The binder covers a mixed surface on a bacterial DUF2007 domain-containing protein, made up of strand residues, neighboring loops and the exposed face of a helix. It is a nanobody, numbered sequentially along its chain, whose three variable loops are CDR1, CDR2 and CDR3.

Target: MVKIREYKSRKAADKASSYLMSKGIPAVIKGYVRVPKGLEHLKDNIVELSVPEHLYNKALEHLSQYESRLESERNQ

Starting nanobody: QVQLVESGGGLVQAGDSLTLSCAASGRTSSIYAVGWFRQHPGKEREFVASITWIGGNTYYADSVKGRFTISRDDVKNMVYLQMNSLKPEDTAVYYCAAELAYDSVRRPENYDYWGQGTQVTVSS

Predicted complex (target, then binder):
């Protein structure tokens, strides 16, 4: 499993994971608390999305299309 | 852990072209997207353009579409904003910024690291 995306929202990660699963790509979500170096007062809850390494390029293509559609909708 | 430095701003006349550069250093492999934002005097920062680090997808504000082009040099970790057909209303401080955790490329609140800005002034 290799990391393909990070999110600040579990909901966004769940939607992306469900999208990949609909394309036949298994995905795993794991949460972290990240403290940026030099910015320790700004700890973040990060949600990491991972996919099998052999499916990384296929997953990237699908996610890029999904994200492009999301950004087109948000431009409204 | 990402540092961004803008350059290329200046004073030009309406109709001129100008290229802004953004040099990224540090942990650049963690970047999802680099965006350009601008701040007009007395106003909030507004989205101009962005490019994803992997895949190279580009997005533009409607006000600059067809006039501005964002691009990236992967070897140099540089992001460029080519600005053509400049108008007086393009006068602003231009900032480059990096988003690590994806939410939206258009909102300044989602960008984690910011440059100090470069002034672009377009005289009529």
């Amino acid at each position: 499993m290799v990391k393909i995306r990070e999110y600040k929202s579990r909901k966004a990660a769940d939607k992306a994971s469900s999208y990949l699963m609909s394309k036949g790509i298994p995905a795993v979500i794991k949460g972290y608390v990240r403290v940026p170096k030099g910015l320790e007062h700004l700890k973040d809850n990060i949600v990491e999305l991972s996919v099998p390494e052999h499916l990384y390029n296929k997953a990237l293509e699908h996610l890029s299309q999904y994200e492009s559609r999301l950004e087109s909708e948000r431009n409204q | 852990q990402v540092q961004l430095v803008e350059s290329g701003g200046g004073l030009v006349q309406a109709g001129d072209s100008l290229t802004l550069s953004c040099a990224a250093s540090g942990r650049t492999s963690s970047i999802y997207a680099v965006g350009w934002f601008r701040q007009h005097p007395g106003k909030e920062r507004e989205f101009v353009a962005s490019i994803t680090w992997i895949g190279g997808n580009t997005y533009y504000a409607d006000s600059v579409k067809g006039r501005f082009t964002i691009s990236r040099d992967d070897v140099k970790n540089m992001v460029y904003l080519q600005m053509n057909s400049l108008k007086p209303e393009d006068t602003a401080v231009y900032y480059c910024a990096a988003e690590l955790a994806y939410d939206s490329v258009r909102r300044p609140e989602n960008y984690d690291y910011w440059g100090q800005g470069t002034q672009v002034t377009v005289s009529s």

All structures are computed, and each change's effect is inferred from the modelled interface, not measured. Every variant is made from the running best and compared with it; changes are always to the binder.

## Variant 1

What does p.Arg106Leu/p.Asp112Tyr do in CDR3?

Prediction: Affinity drops sharply in the model, and no reliable pose emerges. Binder Arg106 had formed a salt bridge with target Glu71, and binder Asp112 another with target Lys8. Neutral replacements can make neither, though the two losses cannot be weighed separately.

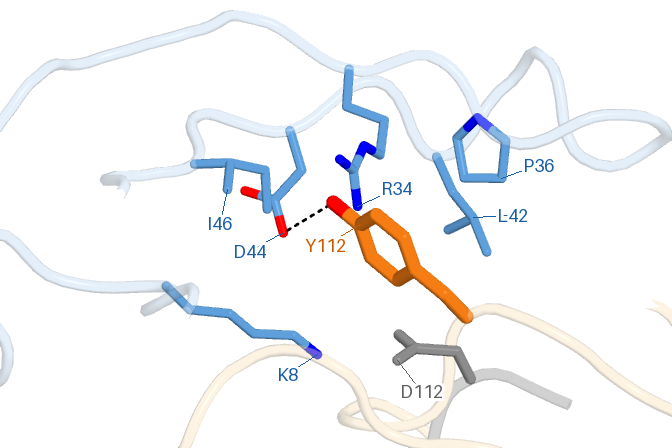
Binder p.Asp112Tyr near target Lys8 and Asp44, with the old side chain gray, the new one orange and target residues blue. In every panel, a dashed line is a polar contact in that particular model; the text goes by what most predictions agree on, which may be fewer bonds.

## Variant 2

How does p.Ser29Phe/p.Glu99Leu, in CDR1 and CDR3, fare?

Prediction: The calculation favors it, and it becomes the running best. Neither position contacts the target steadily, before or after, so direct contacts do not explain the gain. Elsewhere, binder Asn57 gains a hydrogen bond to the backbone of target Ser64, while binder Asp103 loses its bonds to target Arg74 and binder Tyr102 its bond to target Glu71.

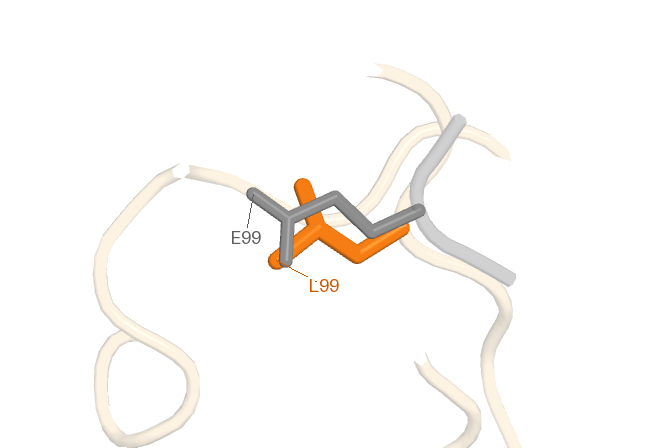
Binder p.Glu99Leu, with no target residue close enough to be drawn.

## Variant 3

What follows from p.Tyr59Arg/p.Arg106Lys, in CDR2 and CDR3?

Prediction: The variant is expected to bind far more weakly, and its placement is uncertain. Binder Tyr59 had rested against target Ser68 and Glu71, a fit that flexible arginine may not reproduce. Lysine at 106 keeps the charge that paired with target Glu71, but has a shorter reach.

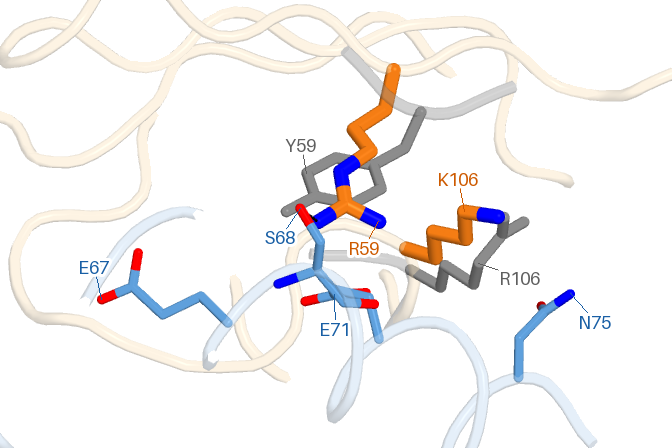
Binder p.Tyr59Arg/p.Arg106Lys beside target Ser68, Glu71 and Asn75.

## Variant 4

How does the model treat p.Tyr32Leu/p.Arg106Tyr, in CDR1 and CDR3?

Prediction: It is strongly disfavored, with no dependable pose. Binder Tyr32 had lain against target Arg5 and Glu67, hydrogen-bonding to the latter, which leucine's side chain cannot do. Tyrosine at 106 also gives up the charge facing target Glu71.

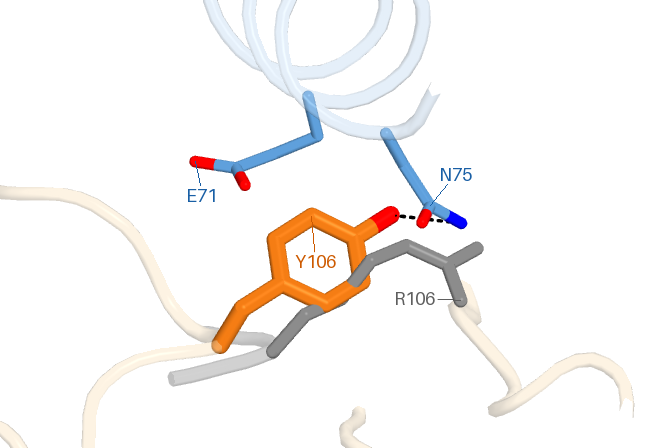
Binder p.Arg106Tyr near target Glu71 and Asn75.

## Variant 5

What happens with p.Ile54Val/p.Gly55Arg in CDR2?

Prediction: Computed affinity falls steeply, and the binder cannot be placed reliably. Binder Ile54 had made a hydrophobic contact with target Leu60, while binder Gly55 only grazed target Leu60 and Ser64. Valine may reach less well, or arginine may crowd the helix.

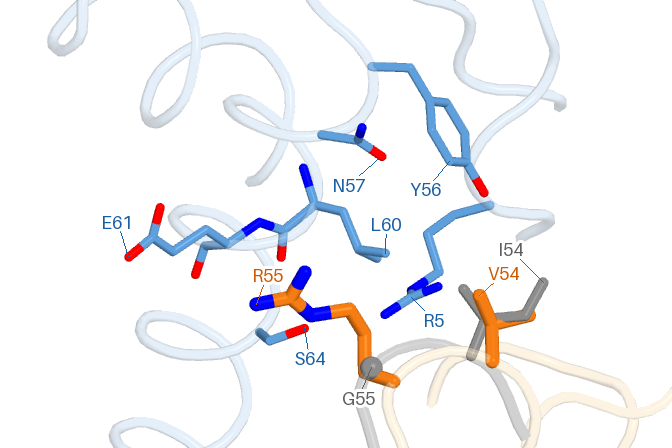
Binder p.Ile54Val/p.Gly55Arg, laid onto the earlier design's pose, near target Leu60 and Ser64.

## Variant 6

What does p.Thr52Val/p.Leu100Val, in CDR2 and CDR3, bring?

Prediction: Modelled affinity increases greatly, making this the running best. Neither old residue had a steady target contact. Now binder Val52 brushes target Arg5, and binder Val100 brushes target Glu6 and Leu39. Binder Gln1 also meets target Lys37, although binder Arg27 nears the like-charged target Arg34. Such light contacts hardly explain the gain; the valines may help shape the loops.

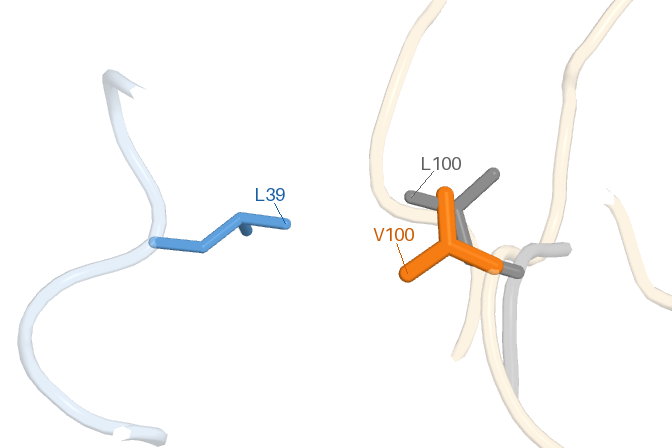
Binder p.Leu100Val near target Leu39.

## Variant 7

Where does p.Tyr32Arg/p.Ser104Ala, in CDR1 and CDR3, lead?

Prediction: Much weaker binding is predicted. Binder Arg32 abandons the tyrosine's contacts with target Arg5 and Glu67, forming a salt bridge with target Glu6 but approaching the positive target Lys3. Binder Ala104 still touches target Arg74 but loses the serine's hydrogen bond to target Glu71. The new salt bridge apparently cannot offset these costs.

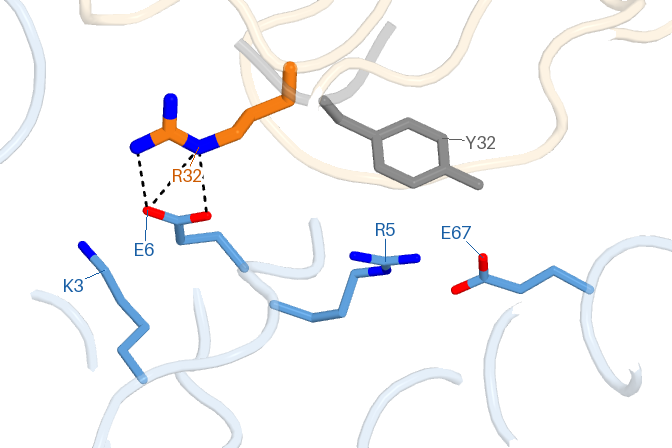
Binder p.Tyr32Arg among target Lys3, Arg5, Glu6 and Glu67.

## Variant 8

How does p.Val105Ala/p.Asn110Asp in CDR3 compare?

Prediction: The calculation heavily disfavors it. Both backbone hydrogen bonds survive, from binder 105 to target Glu71 and from binder 110 to target Lys8. However, alanine loses valine's snug contact with Glu71, and aspartate gains no salt bridge. Binder Gln1 and Asp112 also lose touch with target Lys37 and Leu39, respectively. Reduced packing is a plausible cause.

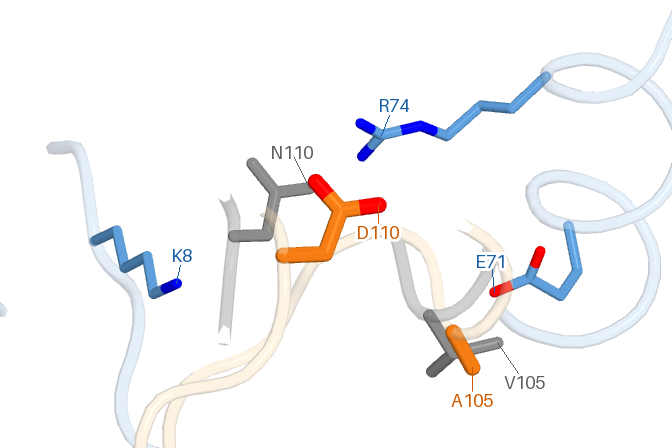
Binder p.Val105Ala/p.Asn110Asp with target Lys8, Glu71 and Arg74.

## Variant 9

What is the effect of p.Arg27Met/p.Arg106Ser, in CDR1 and CDR3?

Prediction: Computed affinity is essentially unchanged, so the running best stays. Methionine at 27 removes the like-charge approach to target Arg34. In this running best, binder Arg106 no longer bridges to target Glu71 and only leans on target Asn75; serine trades that for a hydrogen bond to Glu71. Arginine thus seems dispensable here.

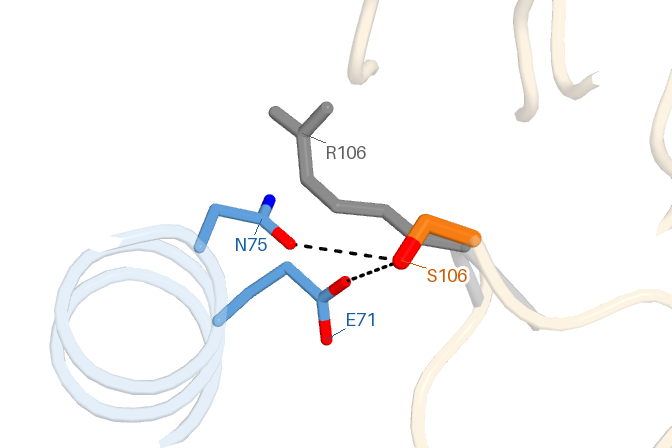
Binder p.Arg106Ser near target Glu71 and Asn75.

## Variant 10

What comes of p.Tyr32His/p.Asp112Asn, in CDR1 and CDR3?

Prediction: The model indicates far weaker binding and settles on no trustworthy pose. Histidine is shorter than binder Tyr32 and may not reach target Glu67. Asparagine resembles binder Asp112 in shape but lacks the charge that paired with target Lys8.

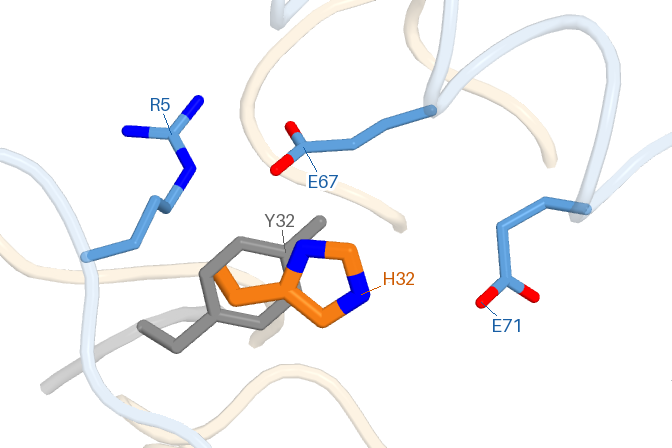
Binder p.Tyr32His near target Arg5 and Glu67.

## Variant 11

How is p.Asp112Ser/p.Tyr113Ile in CDR3 judged?

Prediction: Expected affinity decreases greatly, with the pose left unresolved. Both original residues had touched target Leu39. Serine cannot keep the salt bridge to target Lys8, and isoleucine may cover Leu39 less well than a broad ring.

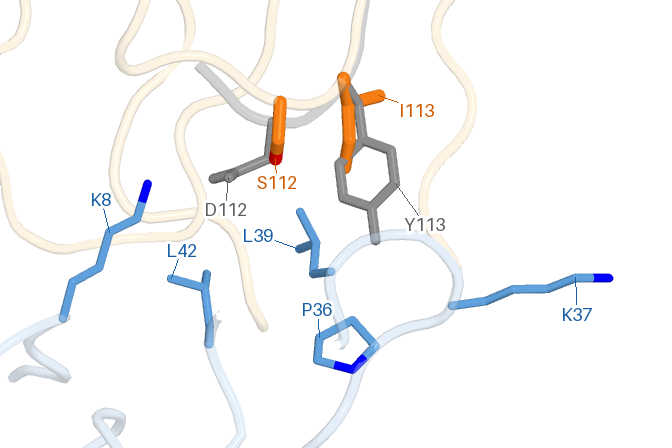
Binder p.Asp112Ser/p.Tyr113Ile, laid onto the earlier design's pose, near target Lys8 and Leu39.

## Variant 12

What does p.Tyr102Leu/p.Asp103Pro do in CDR3?

Prediction: It is strongly disfavored by the calculation, which finds no convincing pose. Binder Tyr102 had paired its backbone with that of target Glu6, nestled against target Tyr7 and Glu67, and hydrogen-bonded to target Arg74. Binder Asp103 made only glancing contacts. Losing the ring could be responsible, as could proline's restriction of the backbone.

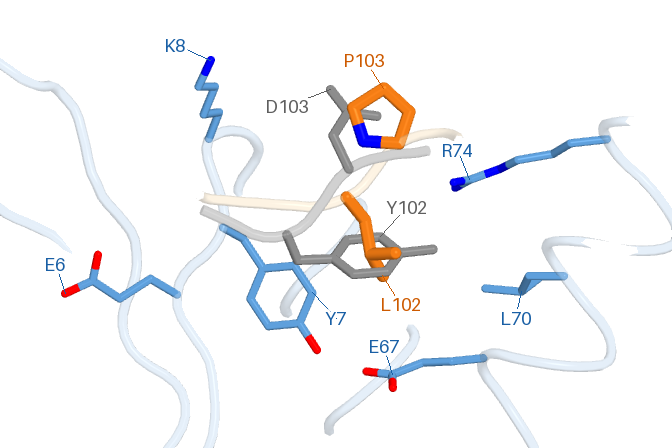
Binder p.Tyr102Leu/p.Asp103Pro near target Glu6, Tyr7, Glu67 and Arg74.

## Variant 13

What happens with p.Asn110Glu/p.Asp112Tyr in CDR3?

Prediction: The variant is predicted to bind more weakly. Binder Tyr112 has no steady contact, giving up target Lys8 and Leu39. Binder Glu110 keeps its backbone bond to Lys8, and both it and binder Asp103 form salt bridges to that lysine. These may partly replace Asp112, making the loss milder than in other variants changing it.

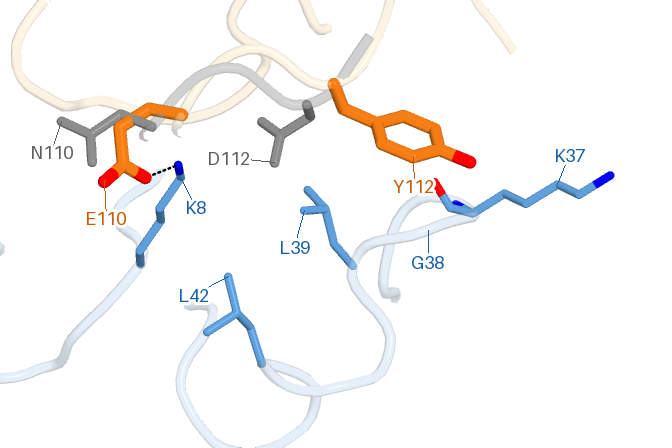
Binder p.Asn110Glu/p.Asp112Tyr near target Lys8 and Leu39.

## Variant 14

How does p.Arg27Ile/p.Tyr59Lys, in CDR1 and CDR2, fare?

Prediction: Modelled affinity plunges, and the placement is unreliable. Isoleucine removes the charge near target Arg34, while lysine removes the ring lying against target Ser68 and Glu71. Since variant 9 tolerated replacing binder Arg27, the loss of Tyr59 is the likelier cause.

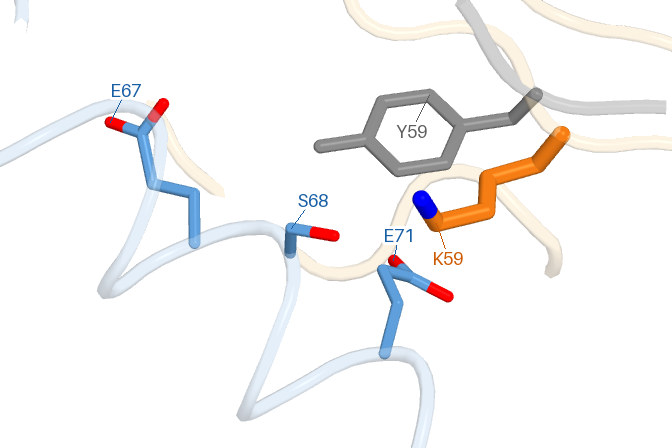
Binder p.Tyr59Lys near target Glu67, Ser68 and Glu71.

## Variant 15

What follows from p.Ser30Arg/p.Tyr102Phe, in CDR1 and CDR3?

Prediction: Calculated affinity holds about level, and the running best is retained. Binder Phe102 keeps the backbone bond to target Glu6 and the contacts with target Tyr7 and Glu67, losing the bond to target Arg74. Binder Ser30 had just grazed target Glu6; arginine hydrogen-bonds to the target's Tyr32 and Arg34 backbone but nears target Lys3. The hydroxyl at 102 looks expendable, unless Arg30 compensates.

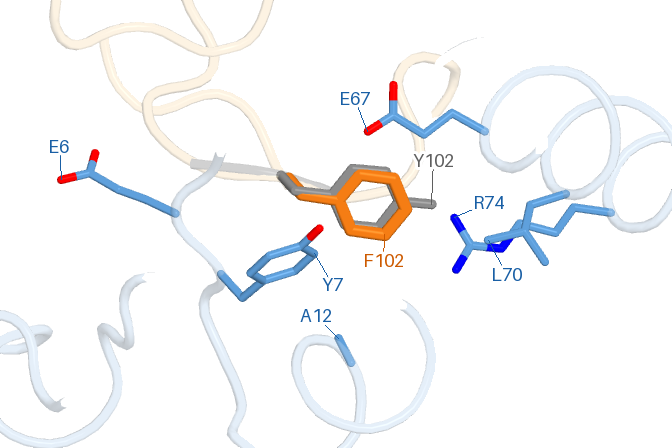
Binder p.Tyr102Phe near target Glu6, Tyr7, Glu67 and Arg74.

## Variant 16

What is the effect of p.Ile54Thr/p.Asp112Thr, in CDR2 and CDR3?

Prediction: Far weaker binding is expected, with no clear pose. Binder Ile54 had contacted target Leu60 and made a backbone hydrogen bond to target Arg5. Smaller, polar threonine probably suits Leu60 poorly, and at 112 it cannot form a salt bridge with target Lys8.

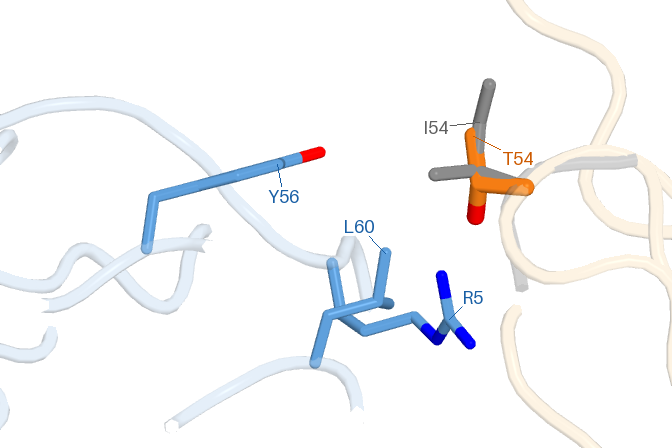
Binder p.Ile54Thr, laid onto the earlier design's pose, near target Arg5, Tyr56 and Leu60.

## What the target wants

The best design overall is variant 6, carrying p.Ser29Phe/p.Thr52Val/p.Glu99Leu/p.Leu100Val. Its interface is modelled with confidence, and it is predicted to bind much more tightly than the start.

Final nanobody: QVQLVESGGGLVQAGDSLTLSCAASGRTFSIYAVGWFRQHPGKEREFVASIVWIGGNTYYADSVKGRFTISRDDVKNMVYLQMNSLKPEDTAVYYCAALVAYDSVRRPENYDYWGQGTQVTVSS

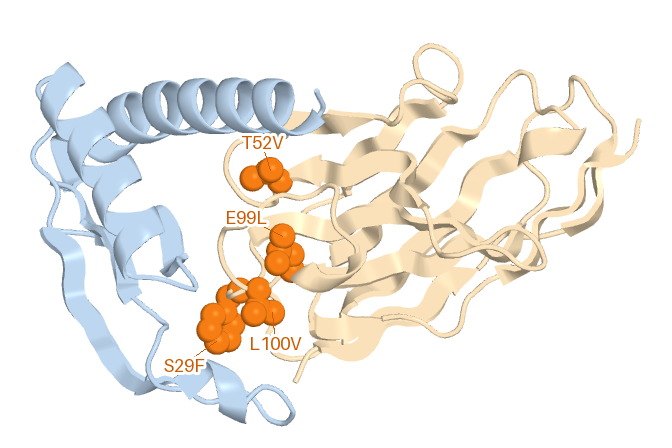
The final complex, target pale blue and binder pale orange, with side chains that differ from the start shown as orange spheres.

Because changes came in pairs, single-position lessons remain inferences. The predictions favor aromatic rings at three binder positions: Tyr32 against target Arg5 and Glu67, Tyr59 against target Ser68 and Glu71, and tyrosine or phenylalanine at 102 against target Tyr7 and Glu67. They also favor binder Ile54 on target Leu60, Val105 on target Glu71, Tyr113 on target Leu39, and a negative charge at 112 facing target Lys8.

Both predicted gains came from placing hydrophobic residues at positions with little direct contact, leaving those anchors intact. Binder positions 27, 30 and 106 accepted some replacements late in the run, although every earlier variant changing Arg106 was disfavored. The calculations argue against trading the rings for charged or aliphatic side chains, shrinking the hydrophobic contacts, or neutralizing Asp112, even when a new salt bridge appears in exchange.